Mutations in a minibinder against a DUF4178 domain-containing protein

A lone arginine stands among acidic and aromatic side chains at the binding site of the target, a DUF4178 domain-containing protein from Betaproteobacteria. All structures described here were models of the target and binder together, and all binding outcomes were predicted from them rather than measured.

Target sequence: MTAQIAEKMIYKGEELSLCDEPLHYYMETIGKDLKLQAPSTALWRGYVGTWTIEDGRLYLVKLKGFKETASGTKEIELGEIFPDYPDGVLAHWYTGELRCPMGGLLEYIHGGYESRYEMDLFLKIDKGVLLSERIVTNGHAEPNAPQGYRIGAMTTFGRK

Starting binder, 74 residues: MSRKELMERRLYRLLKQFKDKLSDEELKAMAKKIINAKSEEEAKRLIDEFLEKYPTPGAVHFYYHALDLWQRSQ

Predicted complex (target, then binder):
Amino acid sequence: MTAQIAEKMIYKGEELSLCDEPLHYYMETIGKDLKLQAPSTALWRGYVGTWTIEDGRLYLVKLKGFKETASGTKEIELGEIFPDYPDGVLAHWYTGELRCPMGGLLEYIHGGYESRYEMDLFLKIDKGVLLSERIVTNGHAEPNAPQGYRIGAMTTFGRK
Amino acid sequence: MSRKELMERRLYRLLKQFKDKLSDEELKAMAKKIINAKSEEEAKRLIDEFLEKYPTPGAVHFYYHALDLWQRSQ
Repeated sequence: MTAQIAEKMIYKGEELSLCDEPLHYYMETIGKDLKLQAPSTALWRGYVGTWTIEDGRLYLVKLKGFKETASGTKEIELGEIFPDYPDGVLAHWYTGELRCPMGGLLEYIHGGYESRYEMDLFLKIDKGVLLSERIVTNGHAEPNAPQGYRIGAMTTFGRK
Repeated sequence: MSRKELMERRLYRLLKQFKDKLSDEELKAMAKKIINAKSEEEAKRLIDEFLEKYPTPGAVHFYYHALDLWQRSQ
């Protein structure tokens, strides 16, 4: 599996990259097939979500998805999947630990979300409720290392 | 606006998915009734009763959202 485009996490007013796929488990809990199509090998899940933590709960608040139609591939938005949730979609189906890498790139790995960064924020979620957070320091990057999550063969920054 | 009032308004907006079955007044009254539940047990009962009367394919999803708004109003 190639390196994947990260989702977004808005946490305490900061926009972070989210290297997890909380919507993936939606089908297992709700029993509804989203029928999204991968537009590239860097986006196998077929969508990019924007997530927030509001009042200690995990919400999906924005989505750019890709769906095959009779007239070709079309972009779809959150309201086309979840039309009845104008204040965001509570991730009540999700229990797990979310990873948000931060800081400079330490080691590029062309697979999944495996690249290593100076720090990771971990958010422990139980049925959509934030239980705890922790920051793990992994090391110090070179002075001109790319900052923040990146994928692909970026000719300027992507050599490893 | 108080936290309780905000959650009541959000619950009303969530309840609008039933606008083909209920009047706007009935939707507002249900939002107020649920938000004013005095315990989690009462809130769950009110939501369950509502969903029994107005079945929907998204009942599980609605249940968790409505309960969440009540919990946040506390």

That arginine, Arg57, lay in a strand and faced the binder's helix 4. From this helix, Asp68 and Arg72 reached the target patch formed by Glu54, Asp55, Arg57 and Tyr59, while His61, Tyr64 and His65 met the region around target Tyr26, Tyr85, Leu90 and His92. In helix 1, Arg3, Arg10 and Arg13 paired with target Asp55, Glu54 and Asp87, respectively. This design was the first baseline, meaning the best design so far, on which each mutant was built and against which it was judged.

The first mutant combined Phe62Asn and Arg72Met in helix 4, and computed binding went down sharply. Phe62 had only grazed target Tyr85, whereas Arg72 had formed salt bridges with target Glu54 and Asp55 and a hydrogen bond to Tyr59. The mutant could not be placed reliably. Losing the arginine seemed the likelier cause, though neither mutation was isolated.

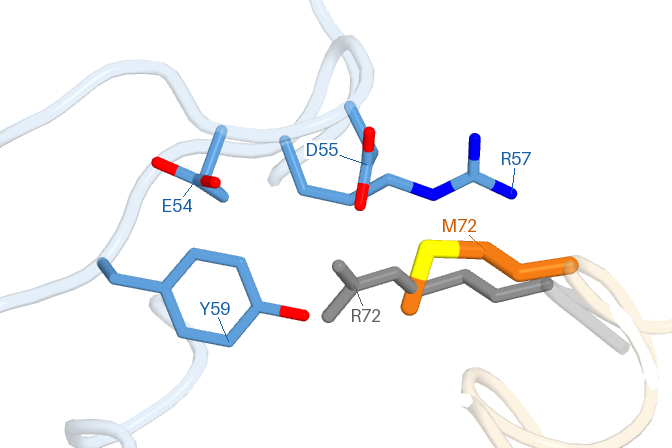
Arg72Met is shown with the old side chain in gray, the new one in orange and target Glu54, Asp55, Arg57 and Tyr59 in blue. These views use one predicted model apiece and draw its polar contacts as dashes; the text follows the consensus of the predictions, so the two can differ.

Asp68Tyr was predicted to diminish binding greatly. The aspartate had paired with target Arg57, hydrogen-bonded to Tyr59 and rested against Leu90. No dependable complex emerged with tyrosine, perhaps because a bulky neutral ring could not replace a compact negative charge.

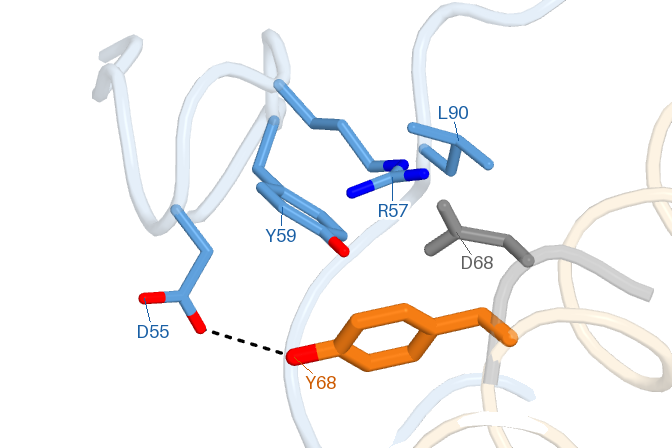
Asp68Tyr is shown with target Asp55, Arg57, Tyr59 and Leu90.

With Asp48Arg and His61Asp, computed binding went up by a wide margin, and both mutations entered the baseline. Position 48, in helix 3, had no lasting target contact before or after. His61 had lain against target Tyr26, Tyr85 and His92, hydrogen-bonding to His92; Asp61 kept that bond and added one to Tyr26. A carboxylate suits such donors, although the gain could not be assigned to either mutation alone.

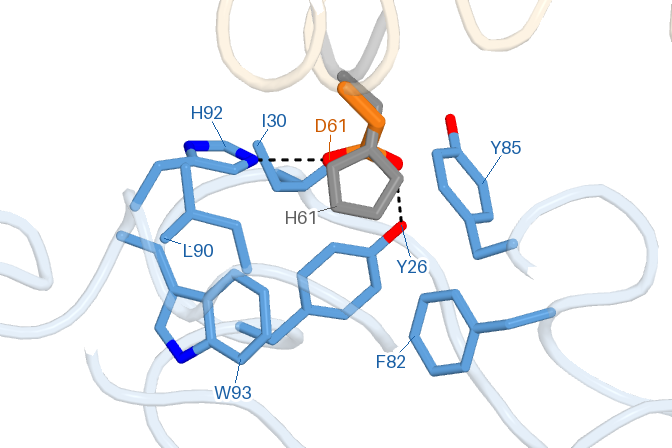
His61Asp is shown among target residues including Tyr26, Tyr85 and His92.

Glu52Lys, in helix 3, was predicted to boost binding and was carried forward. Neither side chain engaged the target steadily, so contacts did not explain the gain. A more positive binder may have suited the acidic site.

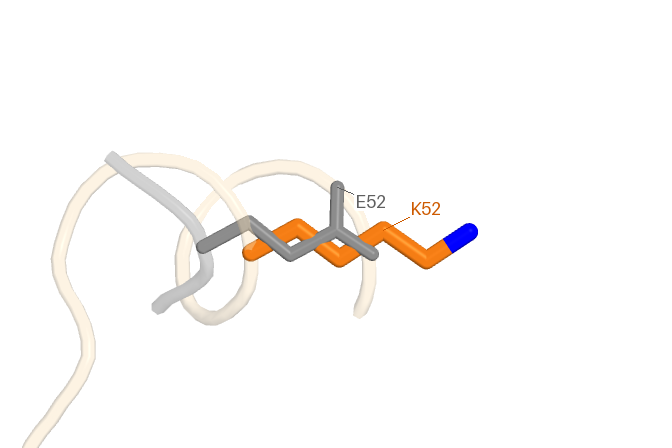
Glu52Lys is shown with no target residue near enough to draw.

Asp61Ala sent computed binding down steeply. Alanine could not make the aspartate's hydrogen bonds to target Tyr26 and His92, and the binder's placement became uncertain, suggesting that those bonds helped anchor helix 4.

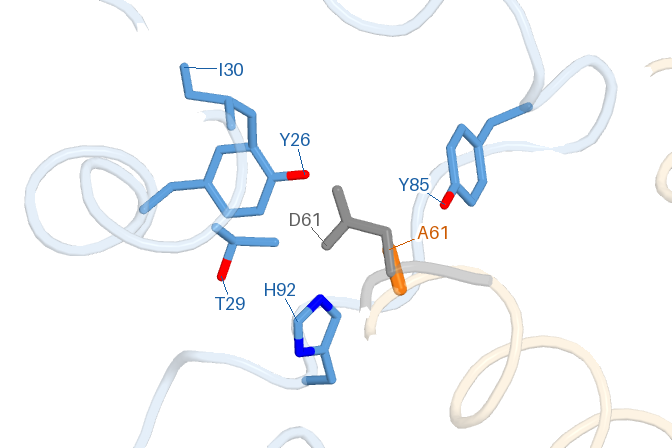
Asp61Ala is shown near target Tyr26, Ile30, Tyr85 and His92.

Computed binding went up with Leu69Phe, which joined the baseline. This helix 4 position made no persistent target contact with either side chain, but binder Arg72 now leaned against target Tyr59. The benefit may therefore have been indirect.

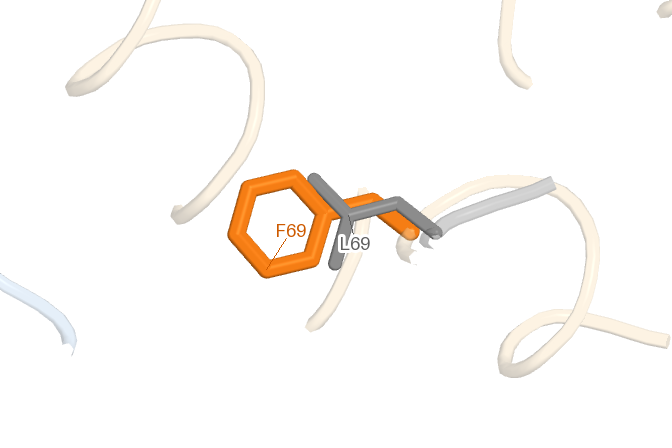
Leu69Phe is shown with no target residue within drawing range.

Asp61Glu was predicted to diminish binding severely. Glutamate kept the charge and the hydrogen bond to target Tyr26, and touched Tyr85, but lost the bond to His92. Elsewhere, binder Asp68 settled against target Arg57, and binder Arg72 stopped leaning on target Tyr59. The extra methylene probably left the carboxylate poorly placed to reach Tyr26 and His92 together.

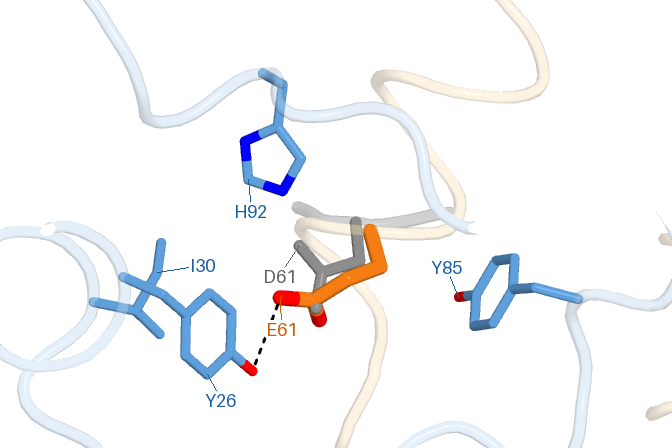
Asp61Glu is shown with target Tyr26, Ile30, Tyr85 and His92.

Pairing Arg10Phe with Asp61Pro drove computed binding far down. No reliable arrangement was found for this mutant, which lacked the groups that had paired with target Glu54 and hydrogen-bonded to Tyr26 and His92. Proline may also have disturbed helix 4, but these effects could not be separated.

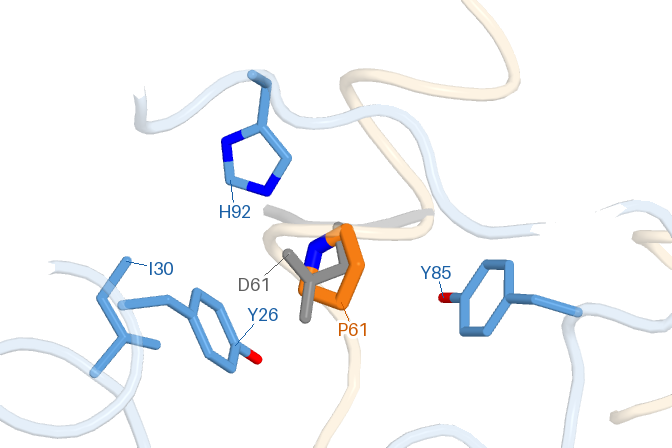
Asp61Pro is shown beside target Tyr26, Ile30, Tyr85 and His92.

Arg10Lys left computed binding about the same and was not kept. Arginine had formed a salt bridge with target Glu54 while touching Asp87; lysine bridged to Asp87 instead. Binder Arg72 also lost its close fit against target Glu54 and Tyr59. Either positive side chain appeared able to find an acidic partner here.

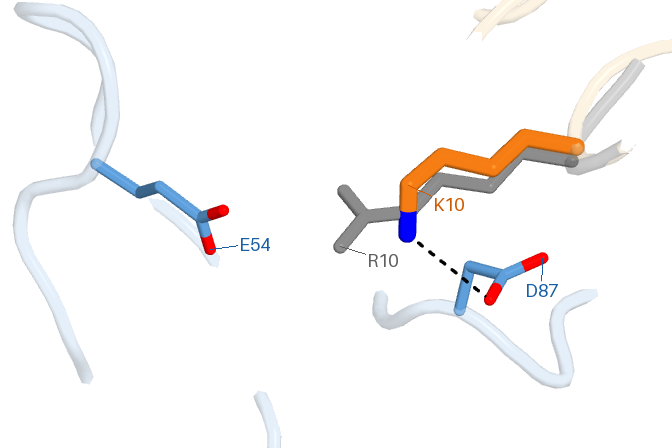
Arg10Lys is shown with target Glu54 and Asp87.

For Gln17Met, in helix 1, computed binding went down sharply. Glutamine had rested against target Asp84, and the mutant had no trustworthy position on the target. A polar amide may suit that acidic loop better than methionine does, but so modest a contact did not fully explain the loss.

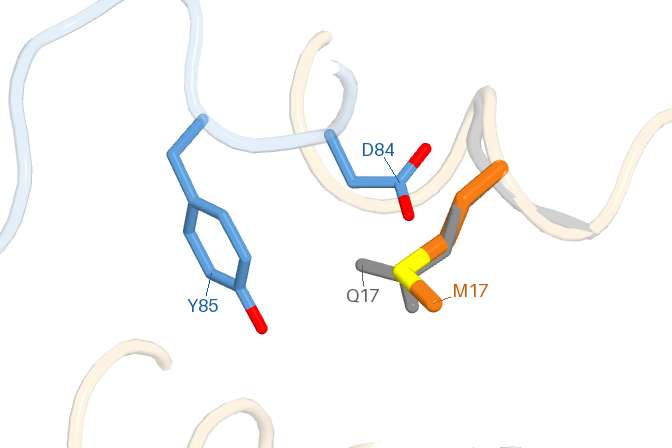
Gln17Met, laid onto the earlier design's pose, is shown with target Asp84 and Tyr85.

Leu14Met made little difference to predicted binding, and the baseline stood. Methionine lay against target Tyr85 as leucine had, apparently offering the ring a comparable nonpolar surface.

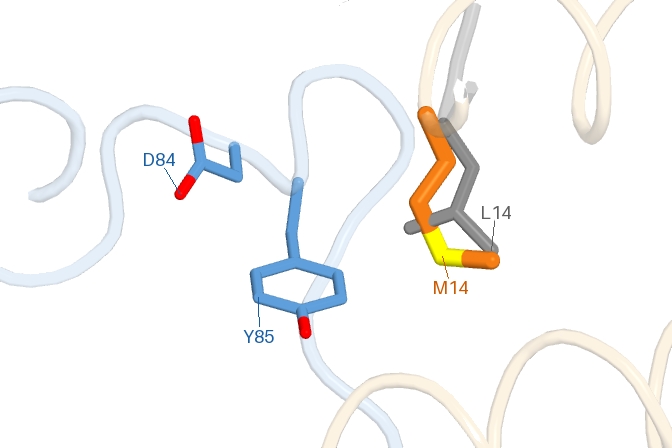
Leu14Met is shown with target Asp84 and Tyr85.

Together, Arg3Gln and Arg10Leu were predicted to diminish binding greatly. The salt bridges to target Asp55 and Glu54 disappeared, and neither new residue held a steady contact. Binder Arg72 also let go of target Glu54, and binder Arg13 lost a contact with target Pro86. Helix 1 seemed to need positive charge facing these acids, though each arginine's share remained unknown.

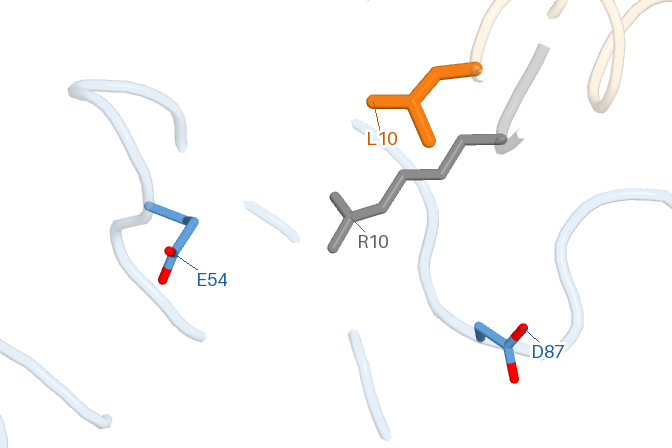
Arg10Leu is shown near target Glu54 and Asp87.

Leu14Val was predicted to boost binding and became part of the baseline. Valine sat against target Tyr85, just as leucine and methionine had. Its shorter, branched side chain may have fitted the ring more comfortably, but the contacts revealed no clear reason.

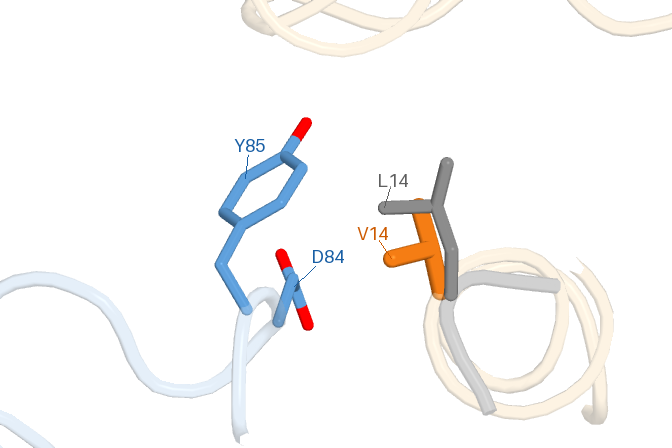
Leu14Val is shown beside target Asp84 and Tyr85.

In the mutant carrying Arg13Phe and Arg72Glu, computed binding went far down. Arg13 had touched target Pro86 and paired with Asp87, while Arg72 had paired with target Glu54 and Asp55. The new complex could not be modeled with confidence. Removing one positive charge and reversing the other plausibly traded attraction for repulsion.

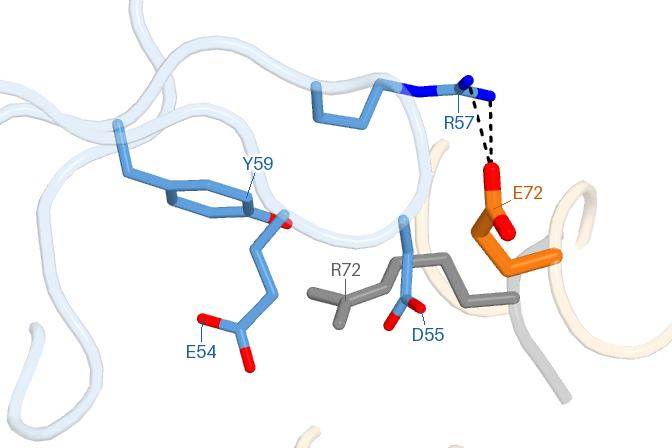
Arg72Glu is shown with target Glu54, Asp55, Arg57 and Tyr59.

Arg3Trp with Gln17Asn was predicted to diminish binding substantially. Tryptophan gave up the salt bridge to target Asp55 and only brushed that residue and Glu54. Asparagine stayed against target Asp84 and even gained a hydrogen bond to it. Meanwhile, binder Val60 lost its contact with target Ile30, and binder Arg72 came near the like charge of target Arg57. Either mutation could have been responsible.

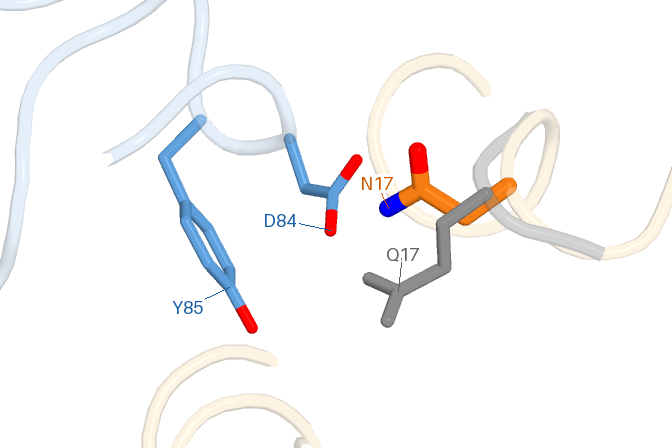
Gln17Asn is shown with target Asp84 and Tyr85.

Asp68Phe and Arg72Asn together brought computed binding down heavily. Phenylalanine spread across target Asp55, Arg57, Tyr59 and Leu90 without the aspartate's salt bridge or hydrogen bond. Asparagine hydrogen-bonded to target Asp55 but lacked the arginine's charge and its reach to Glu54 and Tyr59. Broader nonpolar contact apparently could not make up for the missing charge pairs.

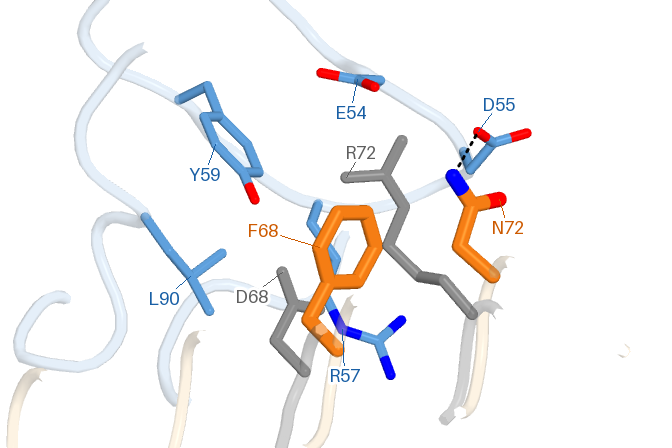
Arg72Asn and Asp68Phe are shown with target Glu54, Asp55, Arg57, Tyr59 and Leu90.

When Asp61Ile accompanied Arg72Met, computed binding went down sharply. Isoleucine lay against target Phe82 and Tyr85, with no hydrogen bonds to Tyr26 or His92. Methionine still covered target Glu54, Asp55 and Tyr59 but made no polar bonds to them. Binder Val60 left target Ile30, while binder Asp68 pressed against target Arg57. Again, the lost polar interactions were the probable cause.

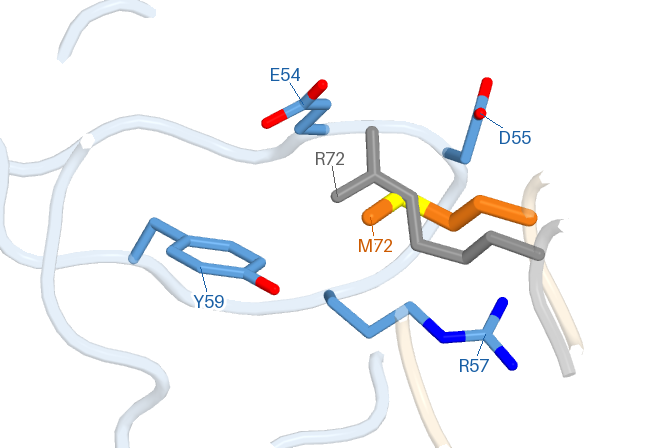
Arg72Met is shown among target Glu54, Asp55, Arg57 and Tyr59.

With Gln71Lys, in helix 4, computed binding was essentially unchanged, so the mutation was not retained. Both side chains only skimmed target Arg57, which probably left the added charge with little influence. Binder Asp68 gained close contact with target Arg57 but lost its hydrogen bond to Tyr59.

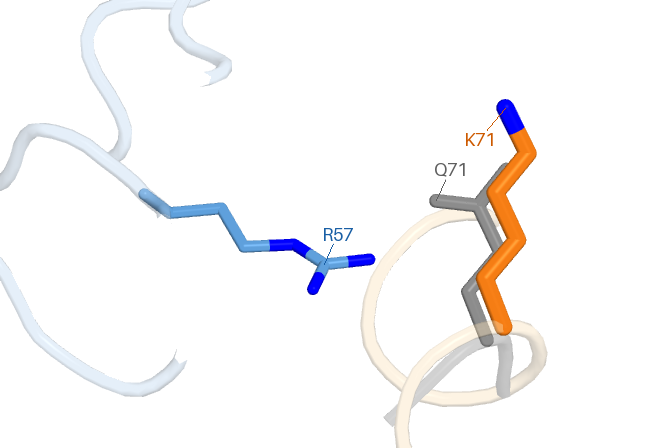
Gln71Lys is shown with target Arg57.

The best design overall carried Leu14Val, Asp48Arg, Glu52Lys, His61Asp and Leu69Phe. Its computed binding was far above that of the starting design, and its interface was modeled with confidence.

Final sequence: MSRKELMERRLYRVLKQFKDKLSDEELKAMAKKIINAKSEEEAKRLIREFLKKYPTPGAVDFYYHALDFWQRSQ

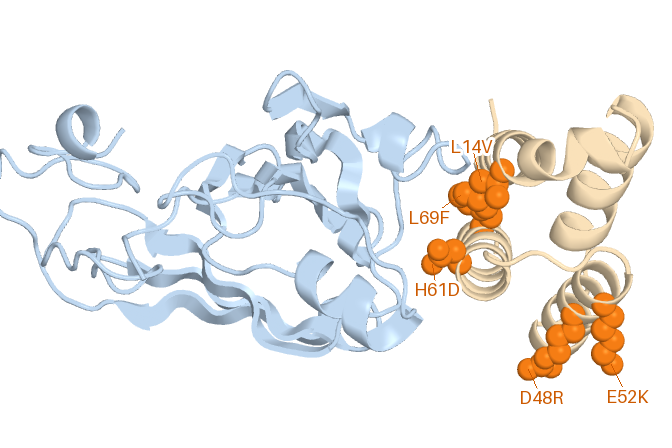
The final complex is shown with the target in pale blue, the binder in pale orange and the side chains that differ from the start as orange spheres.

The predictions favored a binder with well-placed charges along helix 4: a short aspartate at 61 for target Tyr26 and His92, an aspartate at 68 for target Arg57, and an arginine at 72 for target Glu54, Asp55 and Tyr59, although position 72 was never changed alone. Binder Val60, Tyr64 and His65 also lined the interface but were not varied. On helix 1, they favored positive side chains at 3, 10 and 13, largely on the evidence of paired mutations, with lysine tolerated at 10. They also preferred valine at 14 against target Tyr85 and glutamine at 17 beside target Asp84. Away from direct contact, binder Lys52 and Phe69 each raised computed binding. The changes to avoid, according to the models, were lengthening Asp61, removing or reversing the interface charges, and putting nonpolar or aromatic side chains in place of these polar contacts.